The target is an archaeal YokE-like PH domain-containing protein, or possibly one domain of it.

Target sequence: MVEKEIMLACVPKAWYKLDEWFLFFTNKRAIAVKFMAWKSAMGGVVGLVGMHSDEQERKRIMTIQDPNYLLPKKGTFTIDYDGANEIFFKKALMGAKIIFTCSDGNKFTFAIDDKNYFNQAMAAVGPVLGSKLVTKK

Starting minibinder: SKLERKIEEILRRIDEALDRLDRLLKEAKKNPSEALEKAIDTAEFTLKRLLDEYYEAAKELNKEKYGTAQVSDEEEDIAEAIAYRFRKIKRQ

Predicted structure:
Amino acid sequence: MVEKEIMLACVPKAWYKLDEWFLFFTNKRAIAVKFMAWKSAMGGVVGLVGMHSDEQERKRIMTIQDPNYLLPKKGTFTIDYDGANEIFFKKALMGAKIIFTCSDGNKFTFAIDDKNYFNQAMAAVGPVLGSKLVTKK
Amino acid sequence: SKLERKIEEILRRIDEALDRLDRLLKEAKKNPSEALEKAIDTAEFTLKRLLDEYYEAAKELNKEKYGTAQVSDEEEDIAEAIAYRFRKIKRQ
Repeated sequence: MVEKEIMLACVPKAWYKLDEWFLFFTNKRAIAVKFMAWKSAMGGVVGLVGMHSDEQERKRIMTIQDPNYLLPKKGTFTIDYDGANEIFFKKALMGAKIIFTCSDGNKFTFAIDDKNYFNQAMAAVGPVLGSKLVTKK
Repeated sequence: SKLERKIEEILRRIDEALDRLDRLLKEAKKNPSEALEKAIDTAEFTLKRLLDEYYEAAKELNKEKYGTAQVSDEEEDIAEAIAYRFRKIKRQ
């Protein structure tokens, strides 16, 4: 039986290494989308409107509800929940972190500046992640 | 160890690259130019390369010491502090 993939949450301005990402959470996986790669795919239109359009474009990206629209984009990767041992929603003094520890040994750490989106995502994905969601260590 | 000294050197170069980027961005605000834009791009590329080198060196050290190619929590905290400095510099 094929279960339809639906979008549960989106966390903007998630920082992985030196890049800004969007973290989308579906009922099956997290989808990381690099903001600069998205902007390059848009044809690189930059100018006076570009300074305001970055914030507007972030808002627009956050409204995307179809995971399939995201997946072909350059600079996009996924973390299937089946392949993750732990997803740690960690509150820290320097801001919140979402840390994926994967069964293949990979670890992805996203620094989250906005606690509201962090909390909303944690609440939205909790039922799907079950025991994989960790908030204390 | 040789890897520990390599990591220390990478971190010193990262610190220098962050300082250079900060100076370039401040100057570009005062006197914008194509040359400064190119220098900023080069400095950002250098910084990204150095951070990748840090991760690879940290993995190799941990492989030698603990038999695992995973980056420790402390090493991740260092990388995140570097990323935080970078964000502050870019937002000035």

Nothing here is measured in a lab: the structures are predicted, and each outcome is judged by a prediction model's interface score.

The mutant D73G is inferior to the starting design by the score. Binder D73, on helix 3, forms a salt bridge with target K107, and with glycine there the model cannot place the binder confidently. Losing the charge pair is a likely cause, though glycine may also loosen the helix.

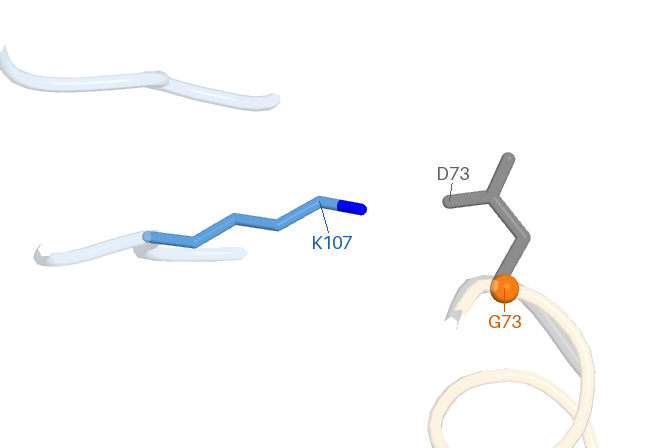
D73G overlaid on the earlier pose near target K107, with the old side chain gray, the new residue orange and the target blue. Each close-up shows one of several predicted models, with close polar atoms joined by dashes; the text follows the consensus of the predictions, so the two can differ.

E76D with A79G, both on helix 3, is superior by the score and becomes the working design. E76 only grazes target T109, whereas the shorter D76 hydrogen-bonds to it and rests against target K107. Position 79 has no steady target contact either way, so the better-placed carboxylate is the likelier contributor, though it is not tested alone.

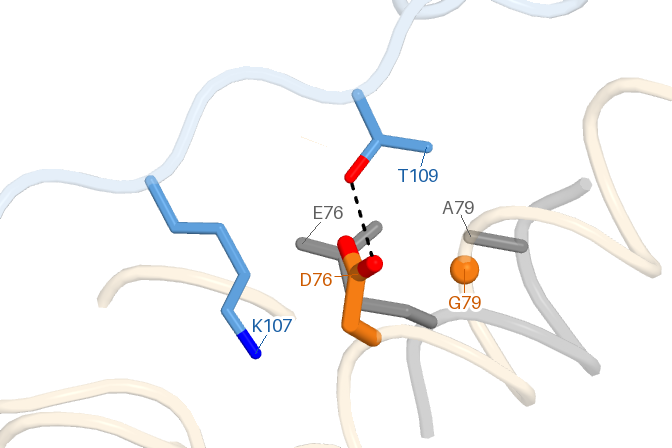
E76D and A79G, with target K107 and T109.

L47V with R87H scores as far inferior to the working design. L47 on helix 2 lies against target L18, and R87 on helix 3 against target W15. Both replacements are shorter and may fall short of these partners, but the mutant has no reliable pose in which to check.

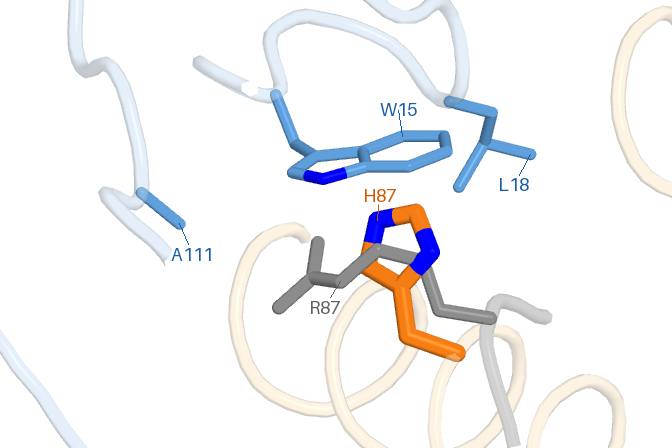
R87H, with target W15, L18 and A111.

Pairing Y55E with R91N also gives a far inferior score. The ring of Y55 on helix 2 packs against target K17, while R91 on helix 3 forms a salt bridge with target D113. The mutant gives up both an aromatic surface and a positive charge, and its placement becomes uncertain. Glutamate could in principle pair with K17, but that possibility does not rescue this combination.

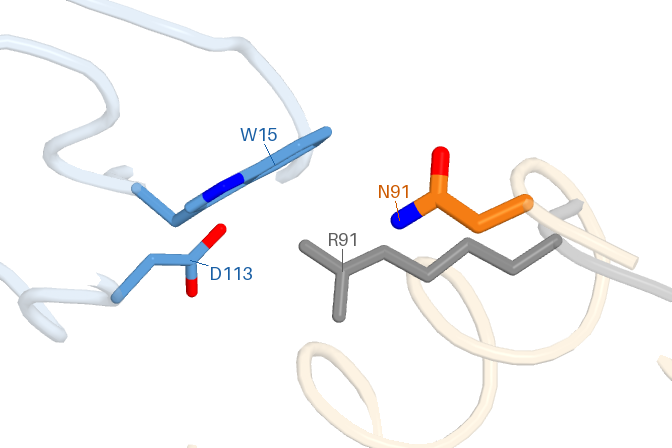
R91N, with target W15 and D113.

K48S with E80L is superior by the score, and both are carried forward. On helix 2, S48 gives up the lysine's salt bridge to target D19 and only brushes target L18. On helix 3, E80 packs against target T109, whereas L80 covers both T109 and K97, plausibly because leucine suits their nonpolar portions. New salt bridges also join binder D76 to target K107 and binder R87 to target D113. Together these gains appear to outweigh the lost charge pair.

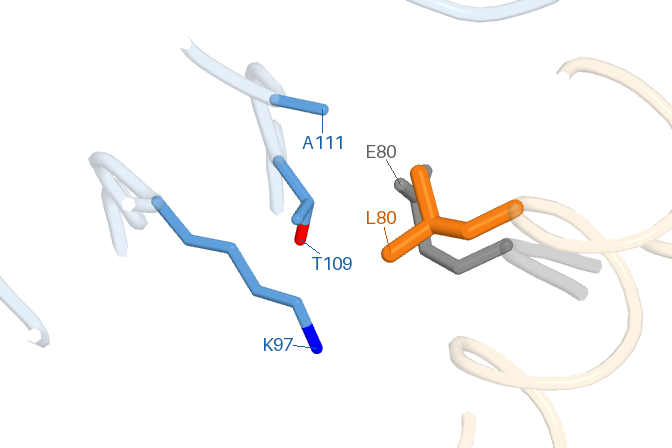
E80L, with target K97, T109 and A111.

By the score, A83D with R87L is far inferior, and no dependable pose emerges. On helix 3, A83 sits at the edge of contact with target K17 and L18, so aspartate could push a charge against the target leucine. L87 cannot keep the arginine's salt bridge to target D113 and may cover target W15 less well. Either change could be responsible.

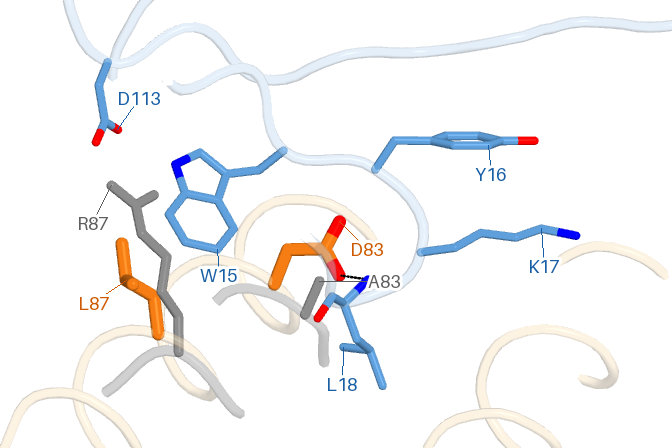
A83D and R87L, with target W15, Y16, K17, L18 and D113.

The single mutation Q70F proves superior by the score and joins the working design. In the loop before helix 3, Q70 packs against target G105 and hydrogen-bonds to its backbone, while F70 hardly reaches it. Elsewhere, binder K59 gains a hydrogen bond to target N106. Binder D76 trades its salt bridge with target K107 for packing and stops packing on target T109, and binder D77 loses its salt bridge to target K97. The interface seems to shift, but these contacts do not clearly explain the gain.

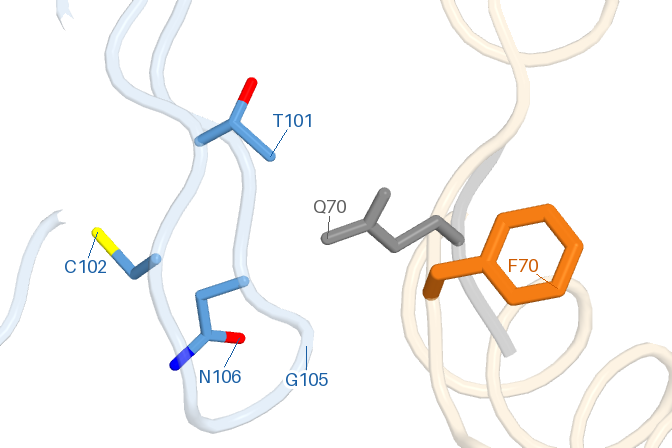
Q70F, with target T101, C102, G105 and N106.

E37Q with F86Y comes out inferior by the score. Position 37 on helix 2 stays clear of the target, and Y86 on helix 3 packs against target L18 as F86 does. The hydrogen bond from binder K59 to target N106 disappears. The added hydroxyl may be unwelcome in a nonpolar contact, though an indirect effect of E37Q remains possible.

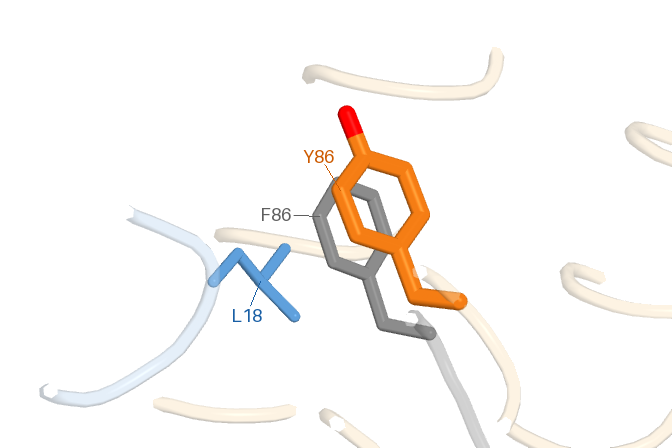
F86Y, with target L18.

The helix 2 mutant E44Q with D52S is likewise inferior by the score. Position 44 skims target L18 before and after. The clearer change is at 52, where a salt bridge to target K17 becomes a hydrogen bond from neutral serine, suggesting that this lysine favors a charged partner.

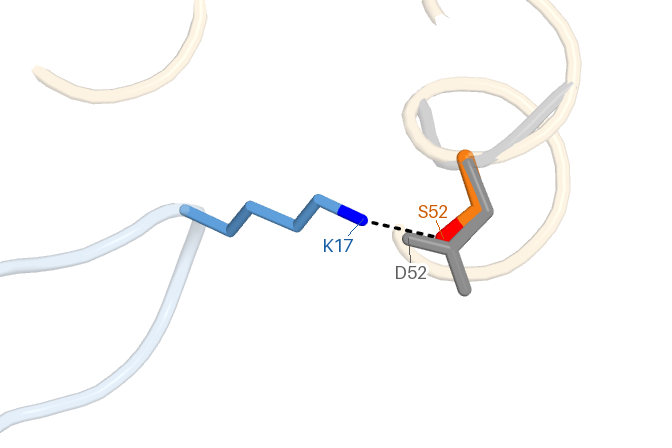
D52S, with target K17.

L36V with V71I earns a superior score and becomes the working design. Position 36 on helix 2 makes no lasting target contact with either residue. In the loop, I71 keeps the valine's backbone hydrogen bond to target K107 and adds packing against it. The extra methyl group probably helps by meeting the lysine's hydrocarbon stem, although L36V could contribute through the fold.

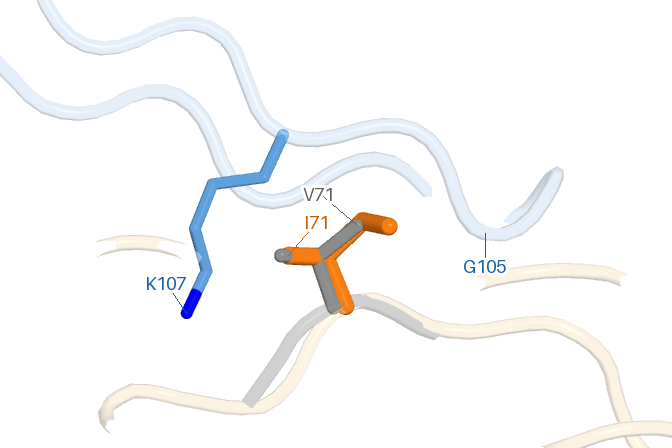
V71I, with target G105 and K107.

For L51Q with D52E, the score is far inferior and the model finds no convincing arrangement. L51 on helix 2 packs against target K17 and L18, and glutamine brings a polar amide to that spot. E52 retains the charge that pairs with K17 but extends it by one carbon. Lost hydrophobic packing seems the likelier problem, though the salt bridge may also depend on length.

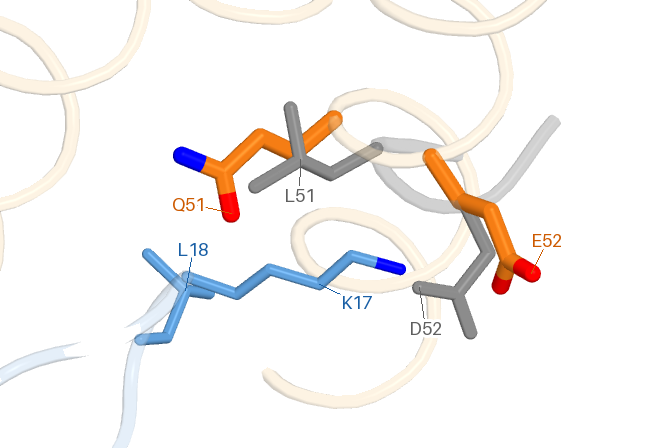
L51Q and D52E, with target K17 and L18.

S72D with D76Q is far inferior by the score. Loop position 72 stays only marginally in touch with target K107, so its new charge yields no salt bridge. Q76 packs against target T109 but loses the aspartate's hydrogen bond to it and its packing on K107. Together with the earlier glutamate, this suggests that a short acidic side chain fits best at 76.

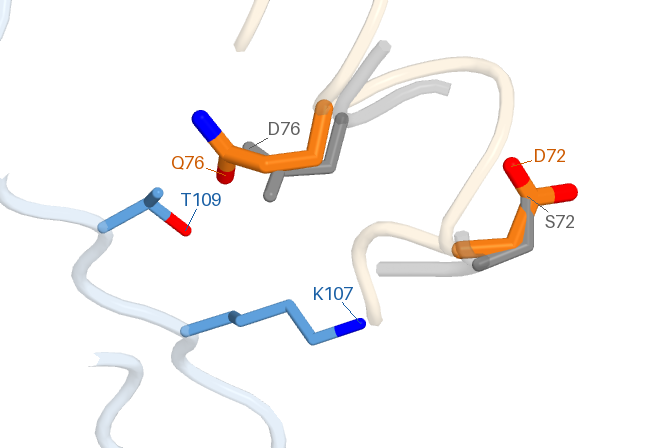
S72D and D76Q, with target K107 and T109.

Combining K59G and F86D leaves the mutant far inferior by the score, without a trustworthy pose. Glycine removes the helix 2 side chain that hydrogen-bonds to target N106, and aspartate puts a charge where the F86 ring meets target L18. Both are plausible liabilities, and their effects cannot be separated.

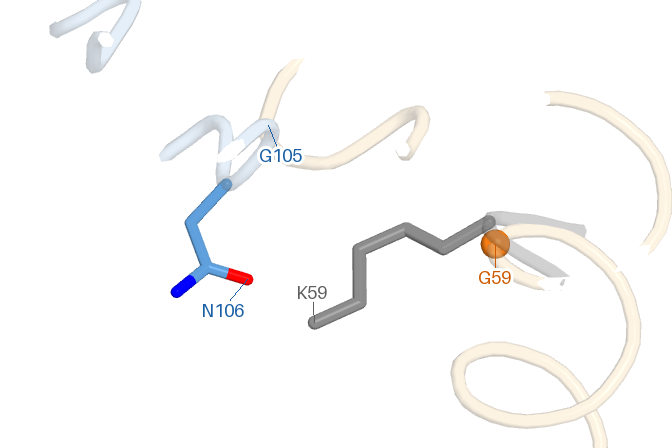
K59G overlaid on the earlier pose, with target G105 and N106.

A69I with F86I also scores as far inferior, and its position on the target is unresolved. A69 in the loop lightly touches target D104 and G105, where a branched side chain might crowd the backbone. I86 stays hydrophobic but lacks the flat ring that meets target L18, so shape may matter there as well as polarity.

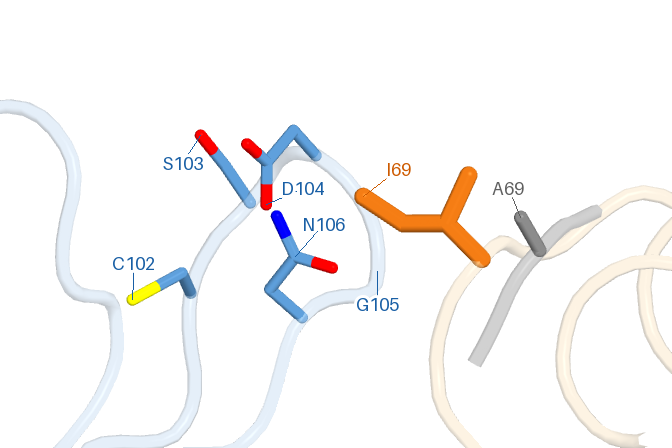
A69I overlaid on the earlier pose, with target C102, S103, D104, G105 and N106.

Y84Q is about level with the working design by the score and is not adopted. Neither side chain at this helix 3 position keeps a contact with the target, which fits the lack of effect.

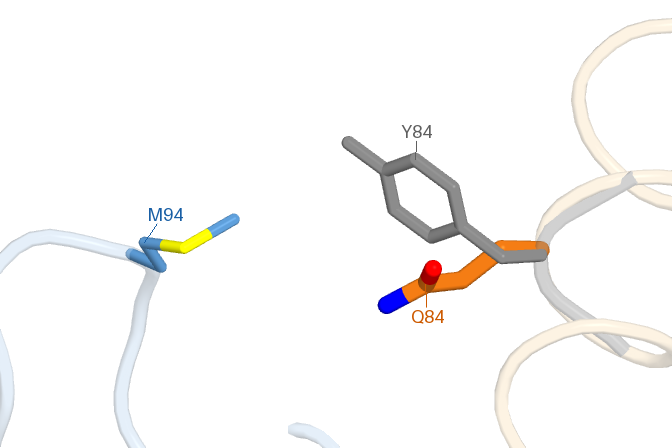
Y84Q, with target M94.

The score rates L80Y with R87M as far inferior. In the working design L80 packs against target T109, whereas the bulkier Y80 rests on target K97 instead. M87 still meets target W15 but lacks arginine's flat, charged tip, which can interact favorably with an indole ring. All three mutants replacing R87 fare much worse, though each carries a second mutation.

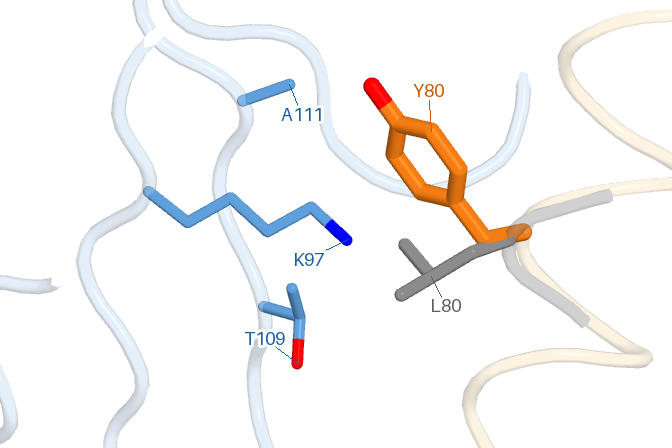
L80Y, with target K97, T109 and A111.

A69L with R91P is inferior by the score. L69 packs against target G105, and neighboring binder F70 gains contacts with target T101, G105 and N106. However, binder K59 loses its hydrogen bond to target N106, and binder I71 and D76 stop packing on target K107. P91 drops the arginine's faint contact with target D113 and may fray the end of helix 3. The new loop contacts apparently fail to make up for these losses.

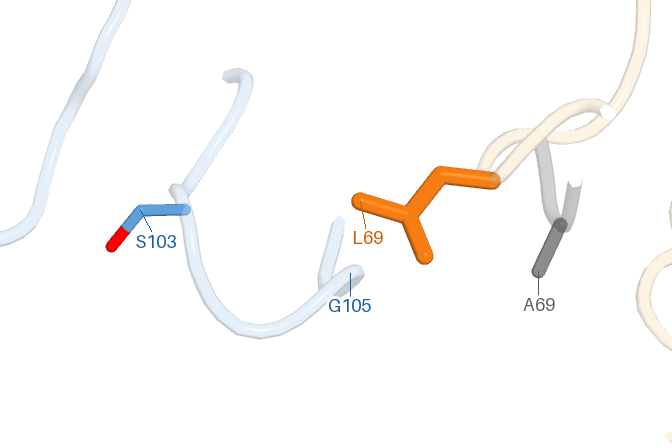
A69L, with the old binder overlaid on the new pose and target S103 and G105 drawn.

The best design overall is therefore the working design carrying L36V, K48S, Q70F, V71I, E76D, A79G and E80L. It is far superior to the start by the score, and its interface is predicted with confidence.

Final sequence: SKLERKIEEILRRIDEALDRLDRLLKEAKKNPSEAVEKAIDTAEFTLSRLLDEYYEAAKELNKEKYGTAFISDEEDDIGLAIAYRFRKIKRQ

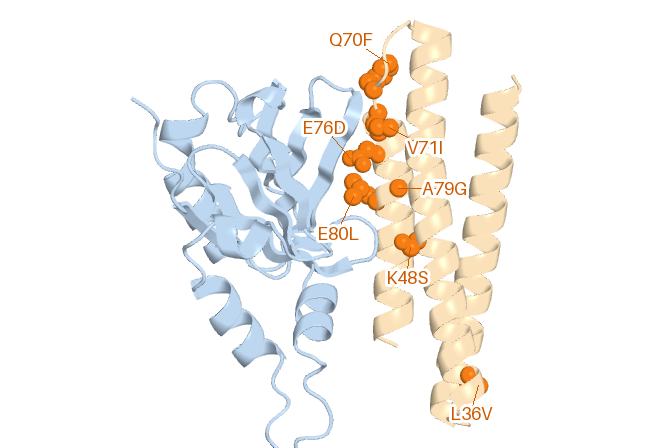
The final complex, with the target pale blue, the binder pale orange and side chains that differ from the start as orange spheres.

The predictions favor a binder that covers two patches of this target. At the first, target L18 takes hydrophobic side chains: binder L47, L51 and F86. Target K17 takes packing from binder L51 and Y55 and a salt bridge from binder D52, while target W15 is met by an arginine at binder position 87.

At the second patch, target K107 is held by the charge of binder D73, the backbone and side chain of binder I71, and packing from binder D76. That short aspartate also hydrogen-bonds to target T109, which binder L80 covers, and binder K59 hydrogen-bonds to target N106. Phenylalanine scores better than glutamine at binder position 70 despite little direct contact, while the starting salt bridge to target D19 appears dispensable.

The predictions argue against glycine at binder position 73. With less certainty, because the evidence comes from paired mutations, they also disfavor polar or smaller side chains around target L18, replacing binder Y55, F86 or R87, neutralizing binder D52, lengthening binder D76, and adding bulk to binder A69 or L80.